Designing a minibinder for a ParB/sulfiredoxin domain

How can a small protein grip a surface that mixes exposed backbone, oily side chains and polar loops? That is the problem posed by this site on a ParB/sulfiredoxin domain-containing protein from Rhodospirillaceae. Polar groups need partners to replace the water they lose, while nonpolar patches need a close fit. All structures and binding outcomes here come from computed models of the complex, not from measurement.

Target sequence: MKSAVYAFLYLDRMNVNQQVRERTLMPIKILQRRIEEVVLDCQILGYPKWMNTDCAMVAGDIKHAIKAGCFFSPDESRDPNSYMTAQDHAARVAWLIKFADLEKVTITIAENKVVDGNHRLSACIYSKIKVINCFVISTFSKVSVIAA

Starting binder: MKEEEVWVSLDELERLRMLVKFILFLQEEMKKIKKSKSKEDRELFFKYEKGARKLKREVQKRQDKILS

Computed backbone of the complex, before any changes:
């Protein structure tokens, strides 16, 4: 860790190396993956679990939110100093089911974990969509090993 | 199933990697204190959760730019 941070800082100070870094192109993988494979790889049973929740969300919560017209837009905020309820999470999933283009949503995966996109993945699972676009990020940095 | 690669600068890739690493770090720290009854740990949990949410929004912003 500290050796990699030092190497990165050293490279950042050199003007020539900075120009090379900005012109060097690296690939990021975007994969359309089967959701059954994603949930297996990420060890998700049922629906994703949020750290910020009072209890696990289930399909019934989503169904209720849709029937009740409870839609929690991504632009809406909740009290940041308390857990979101399973109903709050379900309302955000319901919003995505109703208003989002679920064939185009992208989630972020690193180290076999859904880093971002639990609501989007949940919306796809509930809607019985078979595939999801995944932005796959490796946490290994080849540049960080140059000085180590 | 379709697979594609999007090409970004090395600097942008490293920024995304660092953001993702930090999100994963915060989530692991939150796991350690989630069940604590300590007032200090509860305050820290929500501070970490707020920080992780801010980092996730930054990742989304950068991904949107890459995909646009």

The 68-residue binder pairs its single strand with the target's Met26–Gln32 segment and lays two helices over the neighboring surface. Every mutation is in the binder, and each mutant is made from and compared with the incumbent, the best design so far.

1. Glu49, in the binder's second helix, rests against target Asn52. How is predicted binding affected by E49D? Result: Positively, and this mutant becomes the incumbent. Asp49 keeps the contact and adds a hydrogen bond to Asn52. Being one carbon shorter probably puts its carboxylate at a better distance from the amide.

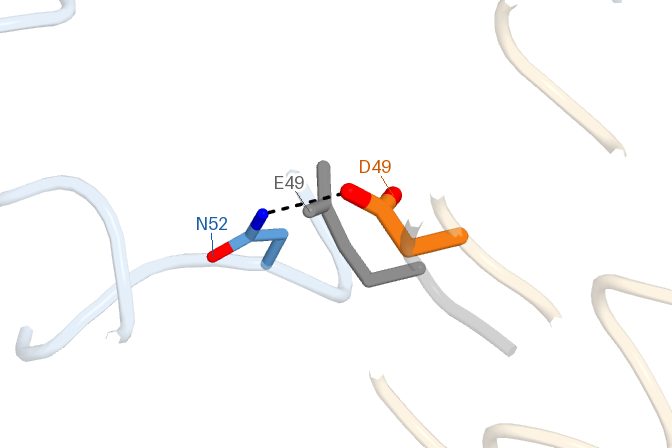
E49D beside target Asn52, with the old side chain gray, the new one orange and target residues blue. These views use one predicted model apiece and draw its polar contacts as dashes; the text counts only contacts that most of the models share.

2. Binder Glu5 touches target Pro27, Trp7 covers Leu25, Met26 and Pro27, and Lys50 meets Pro80. Are E5M, W7L and K50Q together predicted to strengthen or weaken binding? Result: To weaken it, so they are dropped. Met5 gains target Lys29 and Gln50 stays on Pro80, but Leu7 misses Met26. That gap may be the cost, though the three mutations cannot be separated.

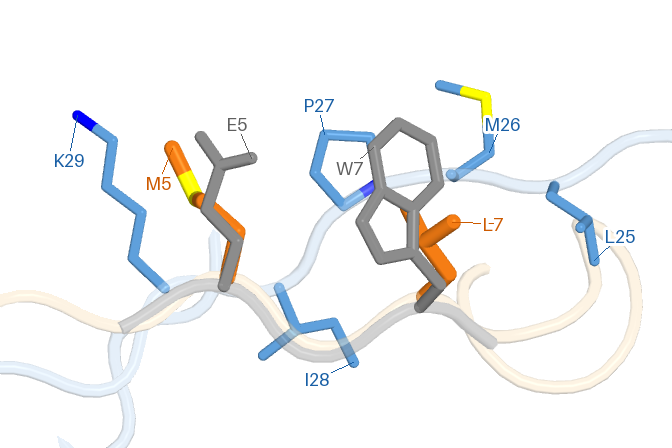
W7L and E5M with the target stretch from Leu25 to Lys29.

3. Binder Phe45 nestles among target Met51, Asn52 and Tyr83. Is F45R predicted to be beneficial, detrimental or neutral? Result: Detrimental, and the incumbent stands. Arg45 only grazes Tyr83, and binder Lys34 loses its hydrogen bond to the Met51 backbone. A flexible, charged chain seems a poor substitute for a flat ring between methionine and tyrosine.

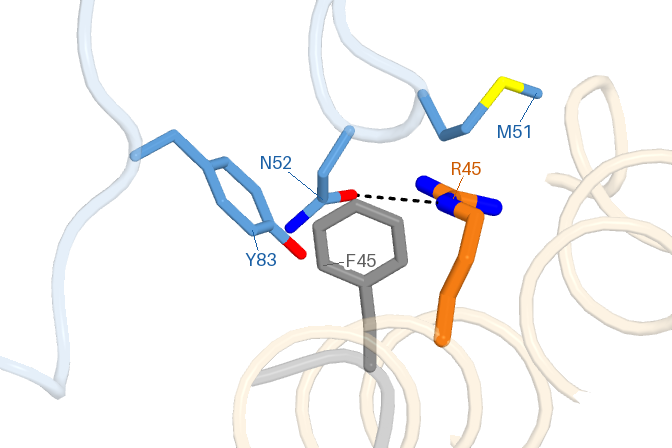
F45R with target Met51, Asn52 and Tyr83.

4. Binder Glu14 forms a salt bridge with target Arg21, while Phe22 and Phe25 have no consistent partner on the target. Imagine a mutant differing only by E14Q, F22L and F25W: how would its predicted affinity compare? Result: It is roughly unchanged, and the incumbent stays. Gln14 just brushes Arg21, and the other two remain unengaged. The salt bridge appears dispensable, unless the other mutations mask its loss.

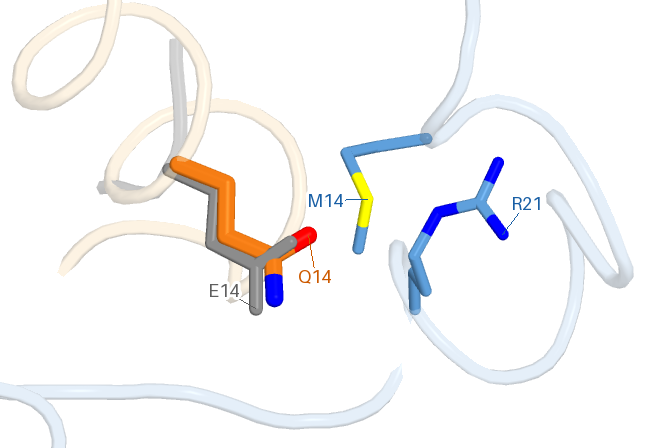
E14Q near target Met14 and Arg21.

5. Binder Asp49 hydrogen-bonds to target Asn52. Following D49S, how does modelled binding compare with the incumbent's? Result: It is far worse, so aspartate stays. Ser49 hardly reaches Asn52, binder Phe45 loses that residue too, and Lys56 leaves target Asp116. With glutamate also inferior, the position seems to need both aspartate's length and its carboxylate.

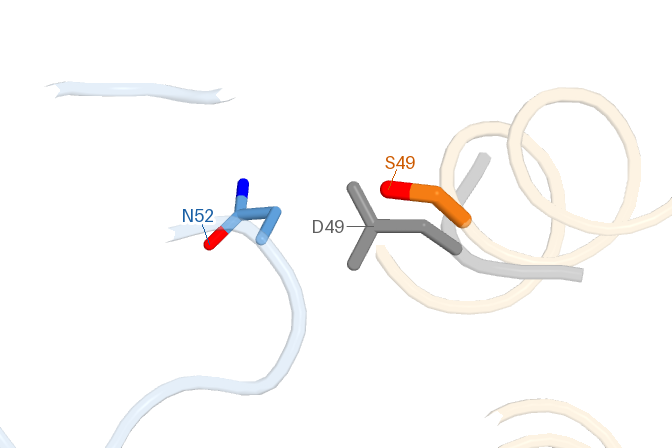
D49S next to target Asn52.

6. Leu13, in the binder's first helix, lies over target Met26 and Ile28. What does L13F do to predicted binding? Result: Very little, and leucine is retained. Phe13 meets the same two residues, suggesting that the patch has room for a ring but gains nothing from it.

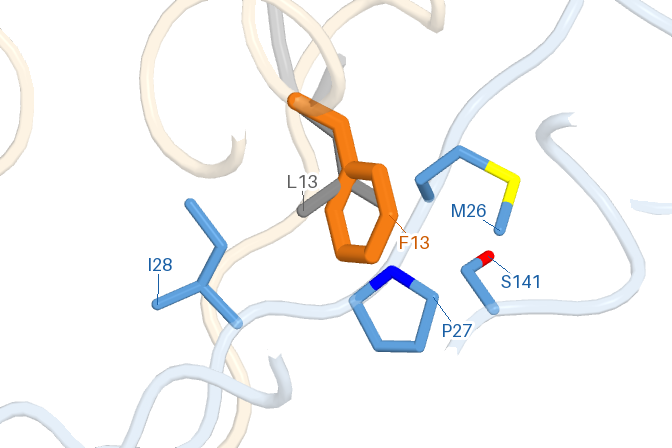
L13F with target Met26, Pro27, Ile28 and Ser141.

7. Binder Phe22 makes no lasting contact with the target. Is F22Q predicted to strengthen or weaken binding? Result: Neither, so it is not adopted. Gln22 only skims target Ala7. As with leucine earlier, the residue probably sits too far toward the edge to matter.

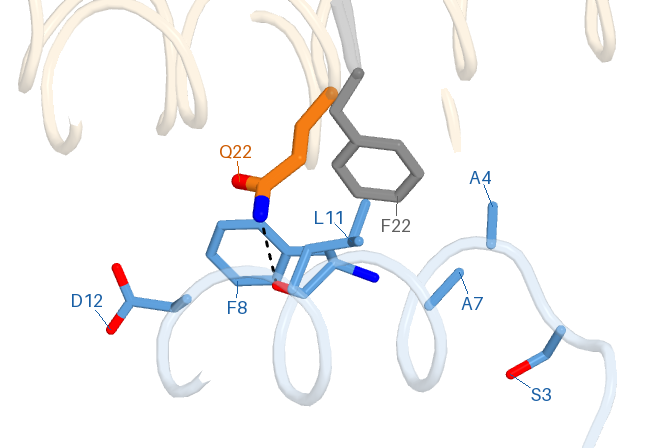
F22Q near target Ser3, Ala4, Ala7, Phe8, Leu11 and Asp12.

8. Binder Glu5 touches target Pro27, Leu13 covers Met26 and Ile28, and Arg17 hydrogen-bonds to the Ser138 backbone. Which label fits the prediction for E5D, L13F and R17Y: beneficial, detrimental or neutral? Result: Neutral, leaving the incumbent in place. Asp5 adds a salt bridge to target Lys29, Phe13 also reaches Phe140 and Val143, and Tyr17 trades the hydrogen bond for contact with Ile137, Thr139 and Phe140. Binder Leu10 loses its backbone bond to target Arg21, so gains and losses may cancel.

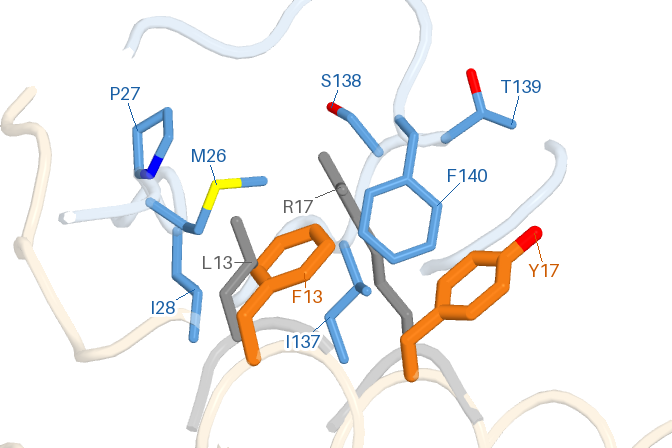
R17Y and L13F with target Met26 to Ile28 and Ile137 to Phe140.

9. Trp7, on the binder's strand, spans target Leu25, Met26 and Pro27. If W7V is the only difference, how does expected affinity compare? Result: It is lower, and the mutant is discarded. Val7 reaches Leu25 alone. Valine suits a strand but is apparently too short for this nonpolar ridge, consistent with leucine's incomplete coverage.

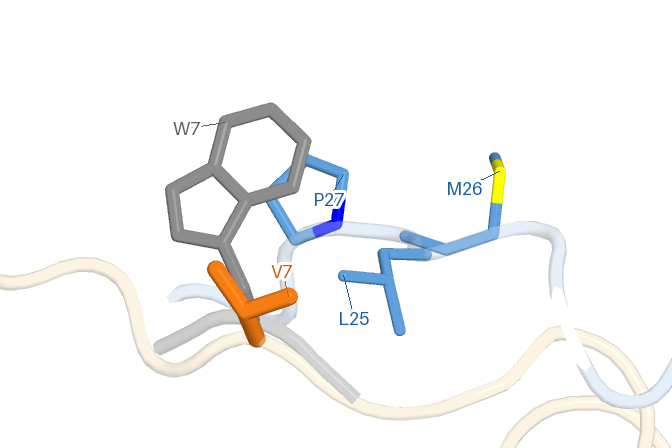
W7V over target Leu25, Met26 and Pro27.

10. Binder Arg42 makes only glancing contact with target Tyr83. After R42Y, how does the model bind relative to the incumbent? Result: Worse, so arginine remains. Tyr42 gains a hydrogen bond to the target's Asn81 backbone, while binder Asp11 and Gln60 lose close contact with target Arg21 and Asp116, respectively. A small shift of the whole binder is possible, but the local contacts do not explain the decline.

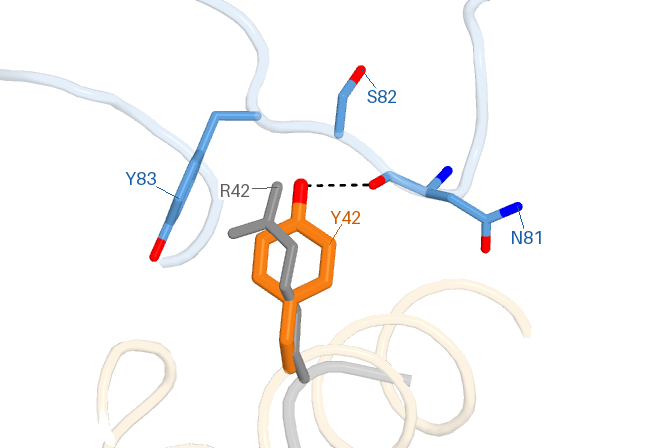
R42Y beside target Asn81, Ser82 and Tyr83.

11. Binder Gln63 hydrogen-bonds to target Thr108 and leans on Phe135. How does Q63P affect predicted binding? Result: Very negatively, and it is rejected. Pro63 still touches Phe135 but cannot make the hydrogen bond. Proline also lacks the backbone NH that a helix relies on, so it may distort the second helix.

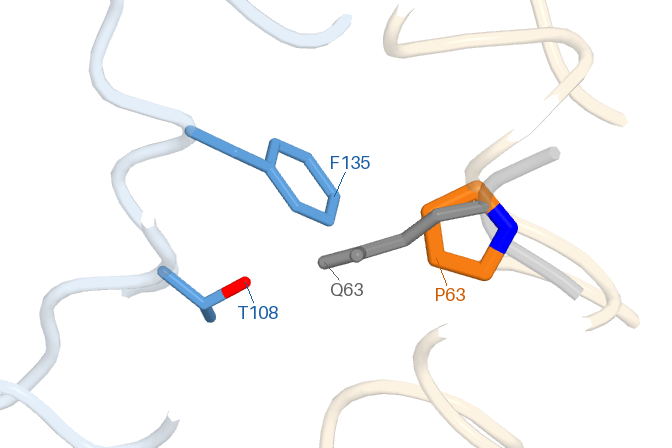
Q63P with target Thr108 and Phe135.

12. Binder Glu3 lies against target Lys29 and Leu31, forming a salt bridge with the lysine; Glu5 touches Pro27, and Glu14 pairs with Arg21. Are E3L, E5Q and E14K predicted to strengthen or weaken binding? Result: To weaken it greatly, and none is kept. Leu3 and Gln5 preserve the packing, but both salt bridges vanish, and binder Leu10 and Asp11 also let go of Arg21. Removing three acids and adding a lysine plausibly suits these basic target residues poorly, though no single mutation can be blamed.

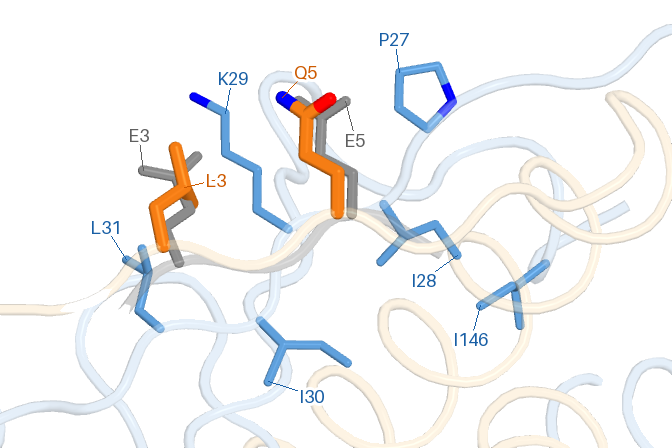
E3L and E5Q with target Pro27 to Leu31 and Ile146.

13. Binder Met1 touches target Arg33, Glu14 pairs with Arg21, and Leu44 has no regular target contact. Is the combination M1D, E14Q and L44W predicted to be beneficial, detrimental or neutral? Result: Strongly detrimental, so the incumbent holds. Asp1 makes a backbone hydrogen bond with target Gln32, Gln14 grazes Asn15 and Arg21, and Trp44 meets target Lys2. Since E14Q was tolerated in mutant 4, suspicion falls on the other two or the combination; the contacts offer no clear cause.

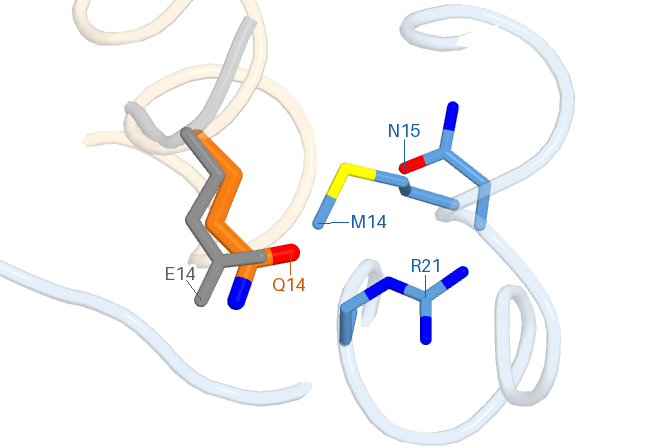
E14Q near target Met14, Asn15 and Arg21.

14. Binder Trp7 covers target Leu25 to Pro27, Arg17 bonds to the Ser138 backbone, and Val59 scarcely reaches Thr108. With only W7M, R17Q and V59L changed, how would predicted affinity compare? Result: It is higher, and all three pass into the new incumbent. Met7 retains all of tryptophan's partners, Gln17 preserves the hydrogen bond, and the longer Leu59 settles against Thr108. Binder Val20 also gains target Thr139. Closer packing without sacrificing those contacts may explain the gain, but the credit belongs to the set.

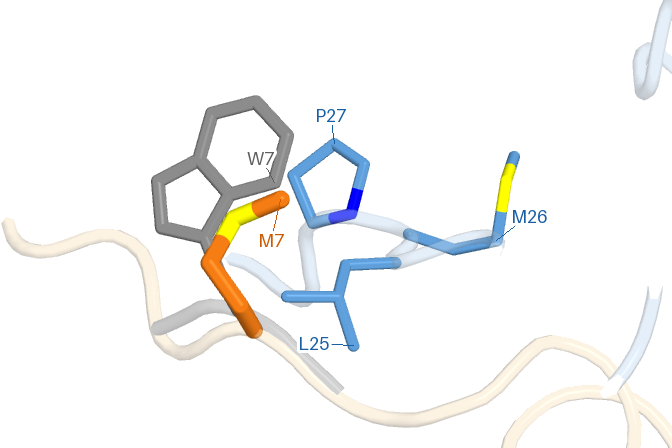
W7M over target Leu25, Met26 and Pro27.

15. Binder Leu13 still rests on target Met26 and Ile28. Following L13K, how does predicted binding compare? Result: It is comparable, and leucine stays. Lys13 keeps both contacts and hydrogen-bonds to the Pro27 backbone. Its hydrocarbon stem probably stands in for leucine, while the new bond may merely repay the cost of shedding water.

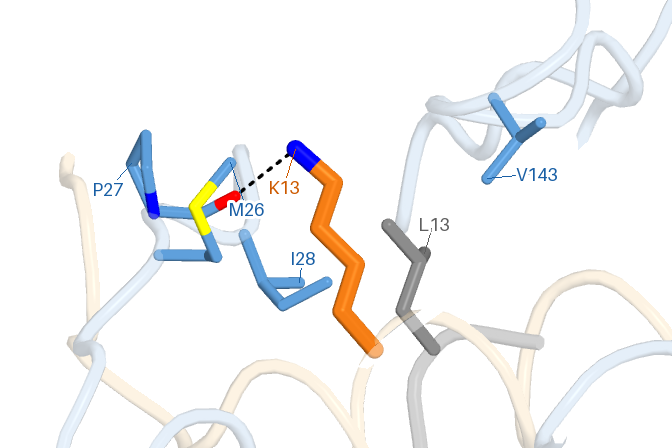
L13K with target Met26, Pro27, Ile28 and Val143.

16. Binder Glu4 pairs through its backbone with target Ile30, Leu13 covers Met26 and Ile28, and Lys56 touches Asp116. How is modelled binding affected by E4I, L13K and K56Q? Result: Hardly at all, so the incumbent continues. Ile4 keeps the backbone bond, which needs no particular side chain. Lys13 behaves as before, and Gln56 stays on Asp116 while bonding to the target's Val115 backbone. Again, extra hydrogen bonds bring no evident net gain.

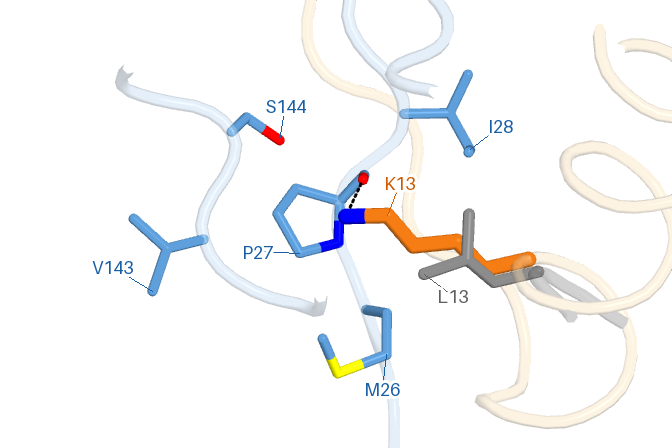
L13K with target Met26 to Ile28, Val143 and Ser144.

17. Binder Lys31 lies on target Met51, Lys50 touches Pro80 and bonds to Asn81, and Gln63 engages Thr108 and Phe135. Should K31E, K50R and Q63N strengthen or weaken predicted binding? Result: They weaken it and are set aside. Arg50 and Asn63 keep their partners, but Glu31 largely withdraws from Met51. Binder Lys34 loses target Met51 and Tyr83, and Glu28 loses its salt bridge to target Lys113. The first helix may be loosening, although K31E is not isolated as the cause.

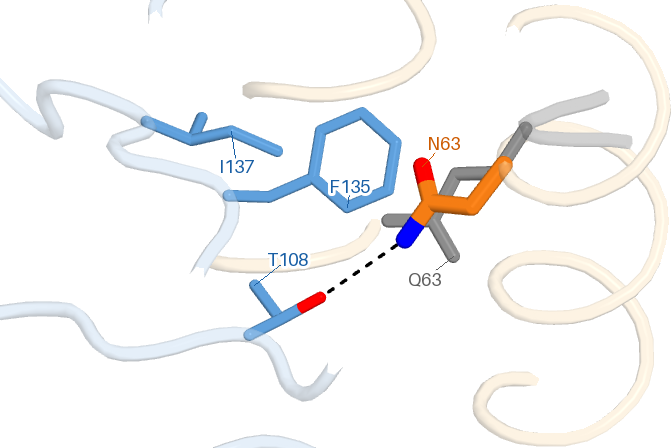
Q63N with target Thr108, Phe135 and Ile137.

18. Binder Val20 sits among target Val115, Ile137 and Thr139, Phe46 lies along Asn81, Ser82 and Tyr83, and Lys50 meets Pro80 and Asn81. Are V20S, F46I and K50W together expected to be beneficial, detrimental or neutral? Result: Detrimental, and the incumbent is unchanged. Ser20 retains only Val115, Ile46 loses touch with the target, and Trp50 contacts Asn81 and bonds to its backbone but leaves Pro80. Thinner packing at two separate patches is a likely cause, with the shares unknown.

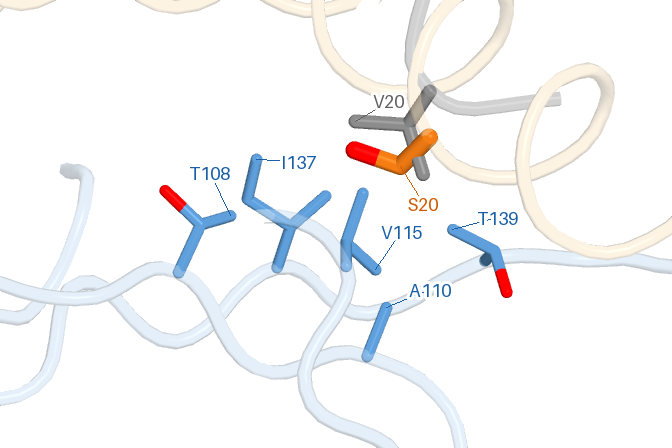
V20S with target Thr108, Ala110, Val115, Ile137 and Thr139.

19. Lys54, in the binder's second helix, has no stable target partner. How would the predicted affinity of a mutant carrying only K54A compare? Result: It is about the same, and lysine is retained. Ala54 is equally unengaged, so one helix-friendly residue probably just replaces another away from the interface.

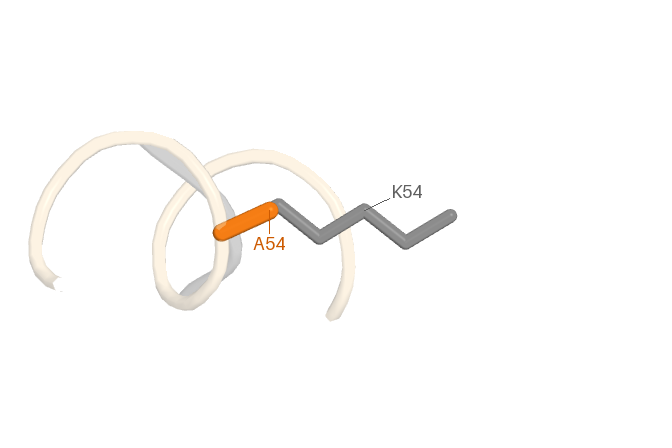
K54A, with no target residue close enough to be drawn.

The best design overall is mutant 14, carrying W7M, R17Q, E49D and V59L. Its interface is modelled with confidence, and it is predicted to bind far better than the starting binder.

Final binder: MKEEEVMVSLDELERLQMLVKFILFLQEEMKKIKKSKSKEDRELFFKYDKGARKLKRELQKRQDKILS

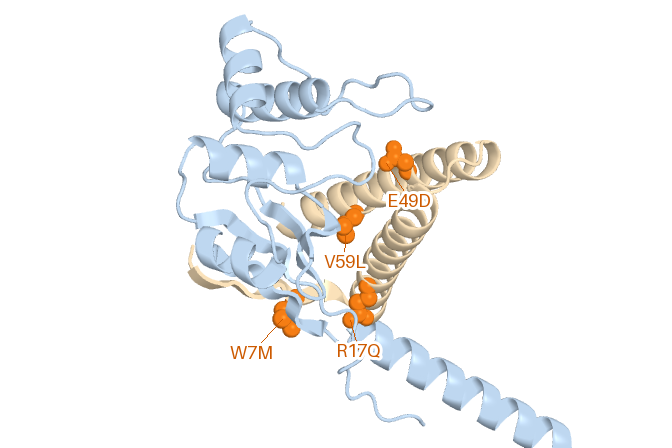
The final complex, with the target pale blue, the binder pale orange and side chains that differ from the start as orange spheres.

What does this target want from a binder? The predictions favor a strand whose residues 2, 4, 6 and 8 pair with the target backbone, with a long nonpolar side chain at position 7, methionine or tryptophan, spanning target Leu25 to Pro27. At the target's loops they favor aspartate at binder position 49 for Asn52 and phenylalanine at 45 between Met51 and Tyr83. Position 63 suits a helix-compatible amide that can bond to target Thr108. Evidence from combined mutations also supports binder Val20, Phe46, Lys31, Gln17 and Leu59, along with acids facing target Arg21 and Lys29.

Binder position 13 accepts leucine, phenylalanine or lysine, and positions 22 and 54 appear permissive. The predictions argue against proline at 63, small residues such as valine at 7 or serine at 49, arginine at 45, tyrosine at 42, and stripping several acids at once. An added hydrogen bond is no guarantee of progress, especially when existing packing is lost with it.